User: I have a 94-residue minibinder designed against a Rad52/22 family double-strand break repair protein from Paenibacillus.

Target: MDDREIMKRLQDPFLPDEIEWRVGSTNGDKTKGIALAYVTNRAIQNRLDEVFGVFGWRNEFREWKNNSQLCGISVKVDGEWVTKWDGADDSNMEAVKGGLSDAMKRAAYQWGIGRYLYNLESVWVDLIPAGKSHKMKAPPKLPAWALPEGYSYGVKPVVEPHQDIPPPALKAKYELFKGSMEGFESWVSMMQEKGRNYREMEHILQEGLNKKKESA

Starting design: MRRRESRESRAERRRRLMRFMRKLIREGLKNDMTPEQALESIFERFEYRGVSEEEVRELLREALRSSDSEEQEEFKEDFRSFLRELEEFLEKLS

How does the design sit on the target?

Model: Mainly through its second helix. Binder S41 and E44 hydrogen-bond to target S25, binder R45 reaches target I34 and S122, binder Y48 lies against target L36, A37, Y38 and Y118, and binder R49 bonds to the backbone of target Y118. Binder N31 and M33, where the first helix ends, rest on target W124. All structures and outcomes here come from computed predictions, not measurements.

User: Call the best design at each point the template. Does R to F at position 45 of the binder strengthen or weaken the complex?

Model: It is predicted to strengthen it, so this mutant becomes the template. Arginine touches target I34 and hydrogen-bonds to S122, whereas phenylalanine lies against target E121 and S122. The binder shifts: its S41 lets go of target S25, but its R19 forms a salt bridge with target E121 and its F20 meets target N119 and E121. The gain may owe as much to this reseating as to the ring itself.

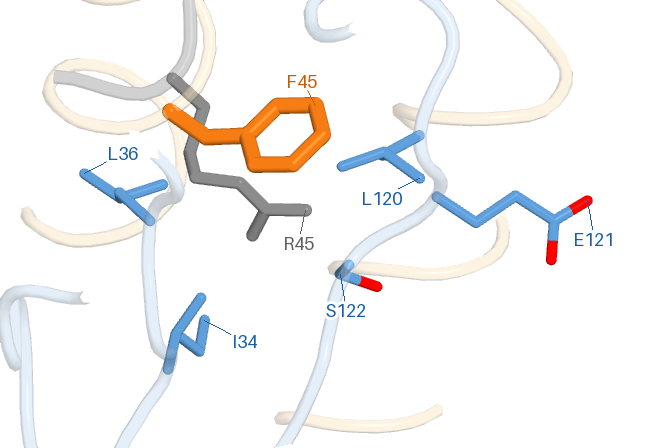
R to F at binder position 45, with the old side chain gray, the new one orange, and target I34, L36, L120, E121 and S122 blue. In every panel, a dashed line is a polar contact in that particular model; the description keeps to bonds found in a majority of the models.

User: Will the target be bound less tightly after S to N at position 66?

Model: No, about equally tightly in the prediction. Neither residue makes steady contact with the target from this spot in the third helix. The template keeps serine.

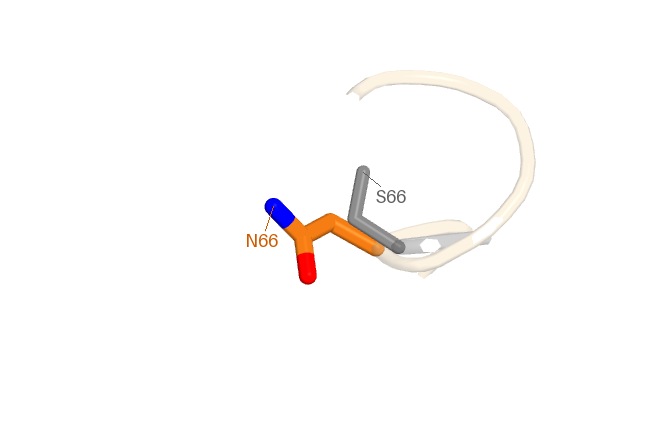
S to N at binder position 66, with no target residue near enough to draw.

User: Give me a call on E to D at position 27: keep, cut, or indifferent?

Model: Indifferent; predicted binding is flat, and glutamate stays. From the first helix, it hydrogen-bonds to target S122 and W124. The shorter aspartate still leans on W124 but makes neither bond, suggesting that those bonds add little.

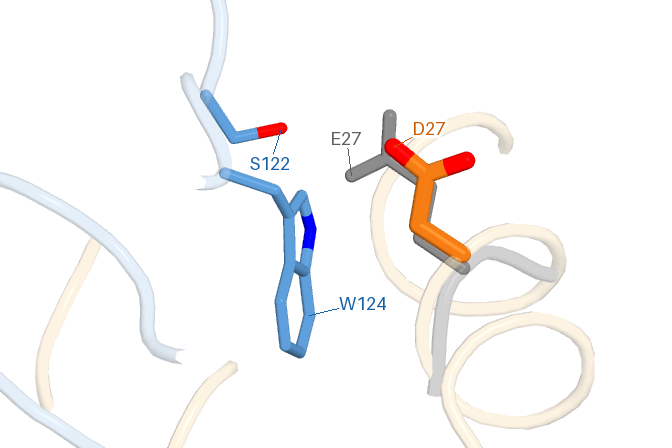
E to D at binder position 27, beside target S122 and W124.

User: Does F to L at position 20 push the affinity up or down, in your opinion?

Model: Down, and sharply, as modelled. Binder F20, in the first helix, covers target N119 and E121, while leucine reaches only E121. Binder L24 also loses target S122, and binder F45 loses target E121. The broad ring probably supports this whole patch, and the template retains it.

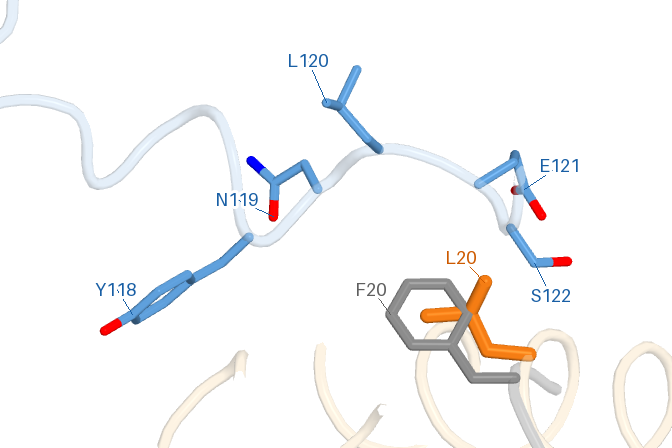
F to L at binder position 20, with target residues Y118 through S122.

User: Rate E to N at position 44 for its effect on binding.

Model: Very harmful, by prediction, so it is dropped. Binder E44 fits against target G24 and L36 and hydrogen-bonds to both the backbone and side chain of target S25. Asparagine is shorter and uncharged, and may be unable to reach that strand. The mutant cannot be placed reliably on the target, so this remains an inference.

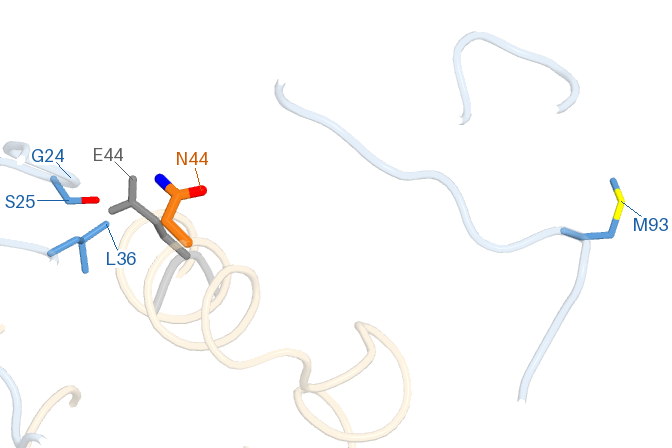
E to N at binder position 44, with target G24, S25, L36 and M93.

User: Is the mutant with R to K at position 3 an improvement over the template?

Model: No, its computed binding is on par, and arginine stays. This loop arginine touches target P13 and bonds to the backbone of target W145. Lysine holds neither contact, so they appear dispensable.

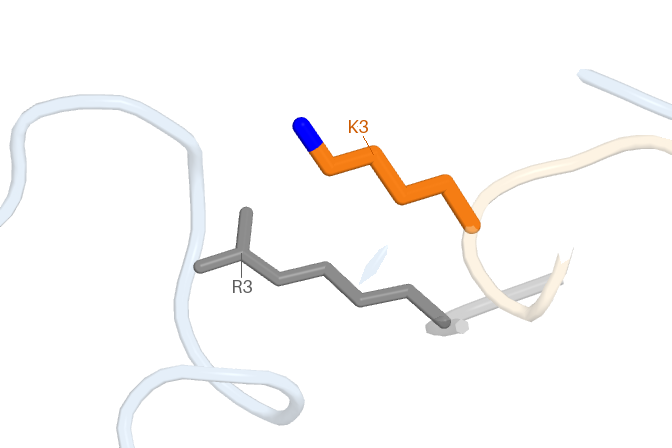
R to K at binder position 3, with the old binder laid onto the new pose and no target residue within drawing range.

User: Does R to Y at position 49 strengthen or weaken the complex?

Model: It greatly weakens the predicted complex and is discarded. Binder R49 lies along target Y118 and hydrogen-bonds to the backbone at Y118 and L120. With tyrosine, no dependable binding arrangement emerges. Backbone carbonyls suit a flexible, positively charged donor, which a rigid phenol probably cannot replace.

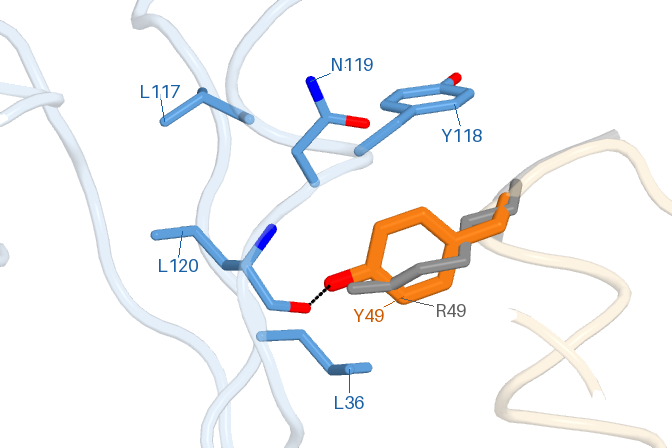
R to Y at binder position 49, with target L36 and L117 through L120.

User: Take four substitutions together: F to M at position 20, N to D at position 31, Q to M at position 37 and R to Y at position 49. Will the target be bound less tightly?

Model: Yes, far less tightly, the prediction says, and none is carried forward. In the template, binder F20 meets target N119 and E121, binder N31 meets target N27 and W124, binder Q37 bonds to target G28, and binder R49 bonds to target Y118 and L120. The mutant's placement is too uncertain to show what survives. Tyrosine at 49 is very damaging alone and could suffice, so the other three cannot be judged.

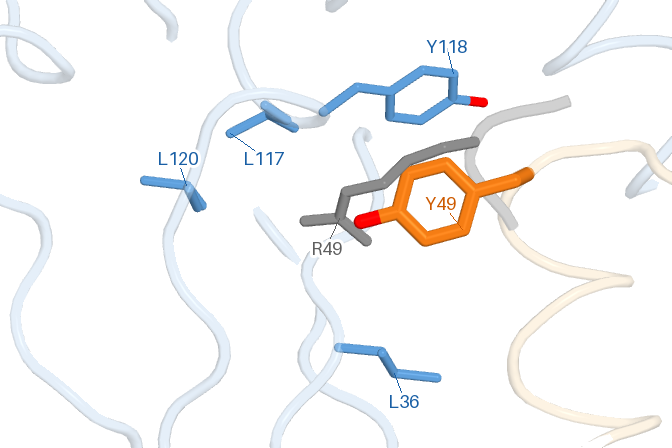
R to Y at binder position 49 in the combined mutant, with target L36, L117, Y118 and L120.

User: Keep, cut, or indifferent on R to K at position 49?

Model: Keep; predicted binding improves, making this the template. Lysine preserves arginine's backbone bonds to target Y118 and L120 and its packing against Y118. Elsewhere, target L36 trades binder E44 for binder F45, and binder M33 loses target T26. The smaller charged tip may fit more easily, but the contacts do not clearly explain the gain.

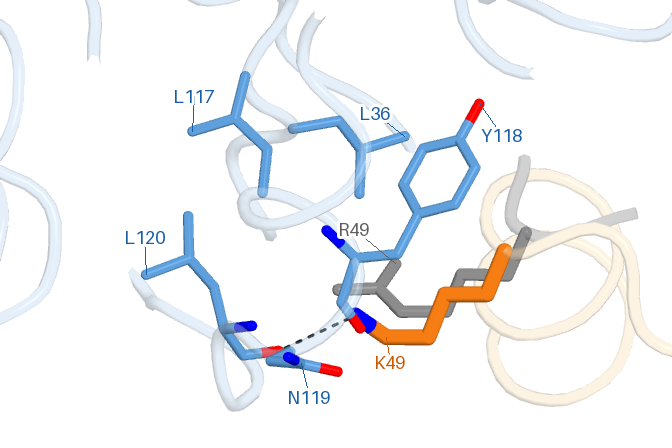
R to K at binder position 49, with target L36 and L117 through L120.

User: What is your view on D to Q at position 32: affinity up or down?

Model: Neither direction, it seems from the prediction. In the loop after the first helix, aspartate only grazes target G28, and glutamine merely brushes target N27, G28 and D29. The template is unchanged.

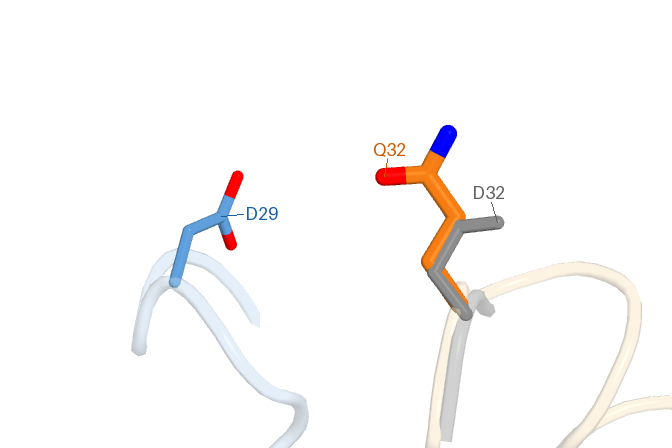
D to Q at binder position 32, near target D29.

User: Rate this set: R to T at position 16, F to R at position 20, K to E at position 23 and Y to W at position 48.

Model: Most likely very harmful to binding, as computed, so the template stands. Binder R16, F20 and K23 normally engage the target stretch from N119 to S122, while binder Y48 sits against target L36 to Y38 and Y118. The mutant has no trustworthy placement. Glutamate at 23 would turn a salt bridge with target E121 into repulsion, and tryptophan may crowd the tyrosine's site, but no single substitution can be blamed.

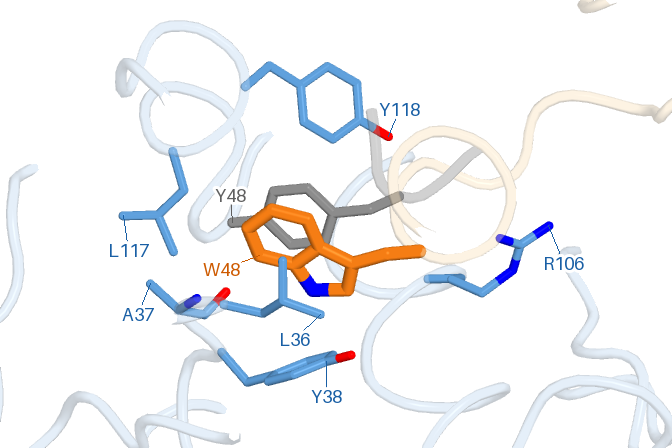
Y to W at binder position 48, with target L36, A37, Y38, R106, L117 and Y118.

User: Is M to I at position 33 an improvement over the template?

Model: No, it is a large step backward in predicted binding, and methionine stays. From its loop, binder M33 spans target S25, N27 and W124. Isoleucine keeps the latter two but misses S25, although binder E44 regains target L36. A shorter, branched side chain may fit poorly here, but so small a contact change only partly explains the drop.

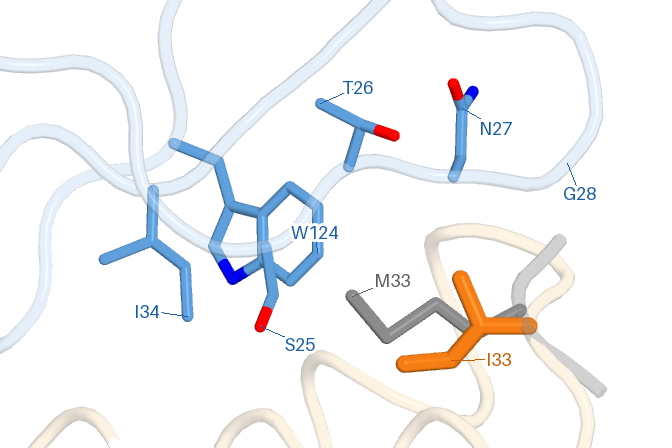
M to I at binder position 33, with target S25 through G28, I34 and W124.

User: Do R to A at position 2, L to Y at position 29, D to G at position 32 and G to R at position 50 together strengthen or weaken the complex?

Model: They strengthen the modelled complex, and all four enter the template. Where glycine has no steady contact, binder R50 forms a salt bridge with target D86, hydrogen-bonds to target Y118 and the R106 backbone, and packs against both, despite R106's like charge. Binder G32 makes a backbone-to-backbone bond with target G28, which aspartate only grazes. Binder A2 barely reaches target P13 and W145, and position 29 stays out of contact. Positions 50 and 32 are the plausible contributors, though neither substitution is tested alone.

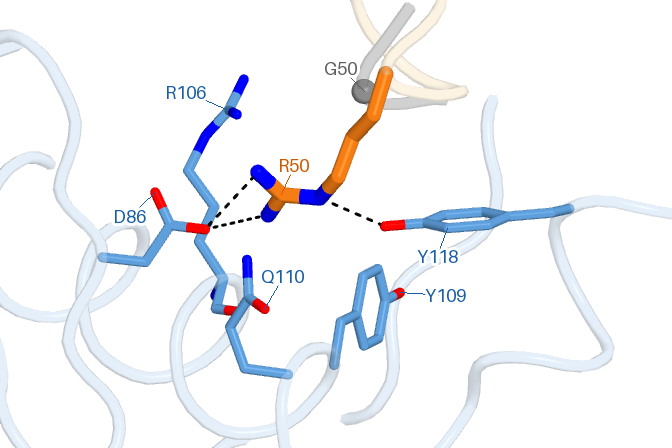
G to R at binder position 50, with target D86, R106, Y109, Q110 and Y118.

User: On this template, will the target be bound less tightly after E to D at position 27?

Model: No, it is expected to be held about as tightly. Aspartate again keeps the packing against target W124 and gives up the hydrogen bond, while binder R16 loses its bond to target N119. Glutamate remains.

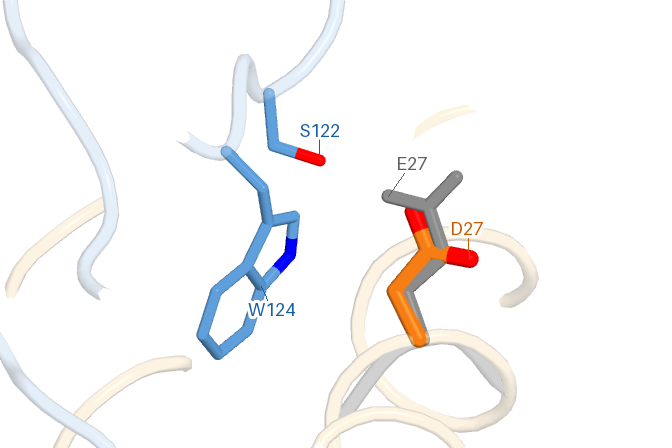
E to D at binder position 27, next to target S122 and W124.

User: Your call on F to K at position 45: keep, cut, or indifferent?

Model: Cut; predicted binding worsens greatly. The ring nestles against target L36, E121 and S122, and with lysine the binder finds no convincing position. The starting design does dock with arginine here, so charge alone is an unlikely explanation. Lysine may lack the flat surface that phenylalanine and arginine offer.

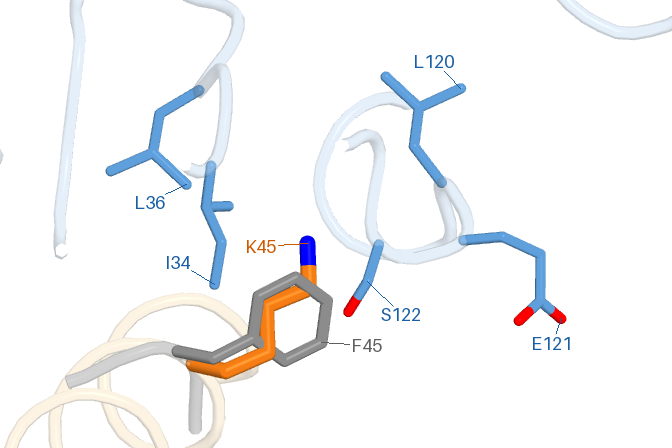
F to K at binder position 45, with target I34, L36, L120, E121 and S122.

User: Would you say F to I at position 75 moves affinity up or down?

Model: Neither, by prediction, so it is not adopted. Neither side chain has a lasting target contact. A new hydrogen bond from binder N31 to target K32 brings no evident benefit.

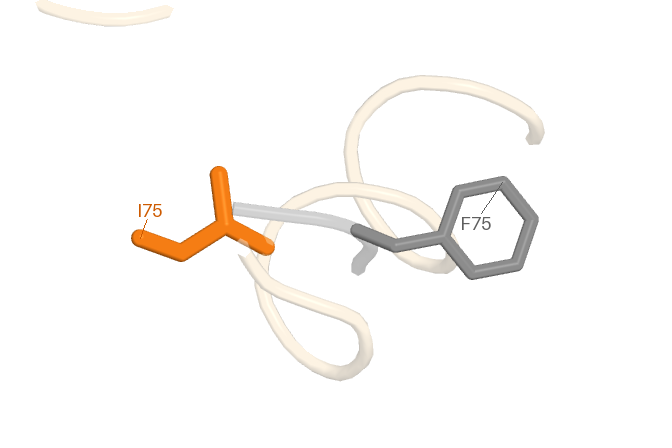
F to I at binder position 75, with the old binder laid onto the new pose and no target residue close enough to show.

User: How do you rate M to R at position 18?

Model: Most likely neutral for predicted binding, and methionine stays. This first-helix position has no steady hold on the target with either residue. Small shifts elsewhere seem to balance, as when binder F45 gains target I34 and loses target E121.

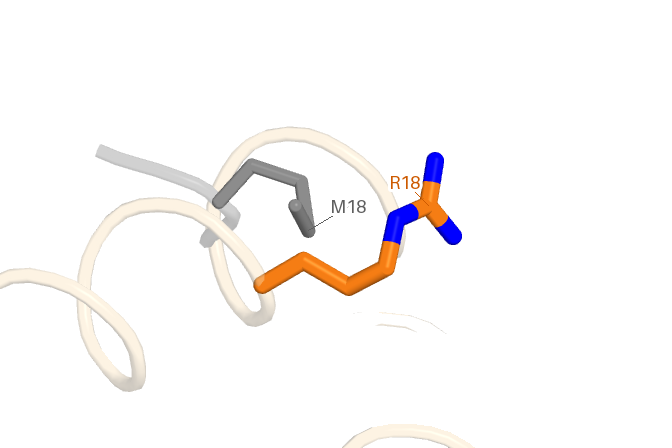
M to R at binder position 18, with no target residue near enough to draw.

User: Which design comes out best overall?

Model: The one combining R to F at position 45, R to K at position 49, R to A at position 2, L to Y at position 29, D to G at position 32 and G to R at position 50. It is predicted to bind far better than the start, with a confidently modelled interface.

Final design: MARRESRESRAERRRRLMRFMRKLIREGYKNGMTPEQALESIFEFFEYKRVSEEEVRELLREALRSSDSEEQEEFKEDFRSFLRELEEFLEKLS

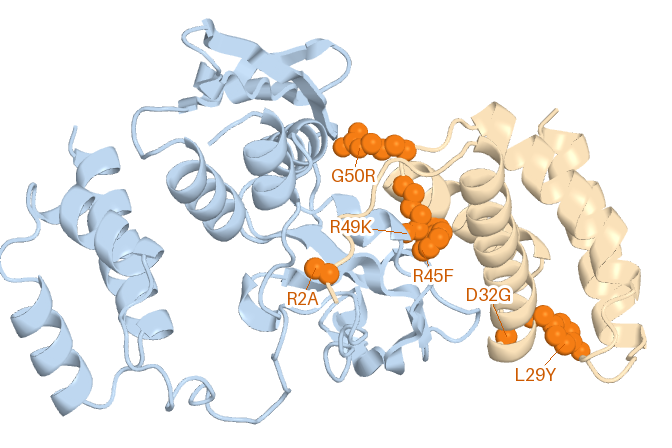
The whole final complex, with the target pale blue, the binder pale orange and side chains that differ from the start as orange spheres.

User: What does this target want from a binder?

Model: The predictions favor a second helix with glutamate at 44 bonding to target S25, phenylalanine at 45 against target L36, E121 and S122, and a flexible cation at 49, lysine ahead of arginine, for the backbone of target Y118 and L120. They also favor phenylalanine at 20 over target N119 to E121, and unbranched methionine at 33 between target S25 and W124.

Other preferences rest only on contacts and combined mutants: tyrosine at 48 along target L36 to Y38, arginine at 50 toward target D86, glycine at 32 beside target G28, and lysine at 23 near target E121.

Substitutions tried at binder positions 3, 18, 27, 66 and 75 make little difference. The predictions argue against leucine at 20, isoleucine at 33, asparagine at 44, lysine at 45 and tyrosine at 49. At these positions, even a conservative-looking swap can carry a large predicted cost.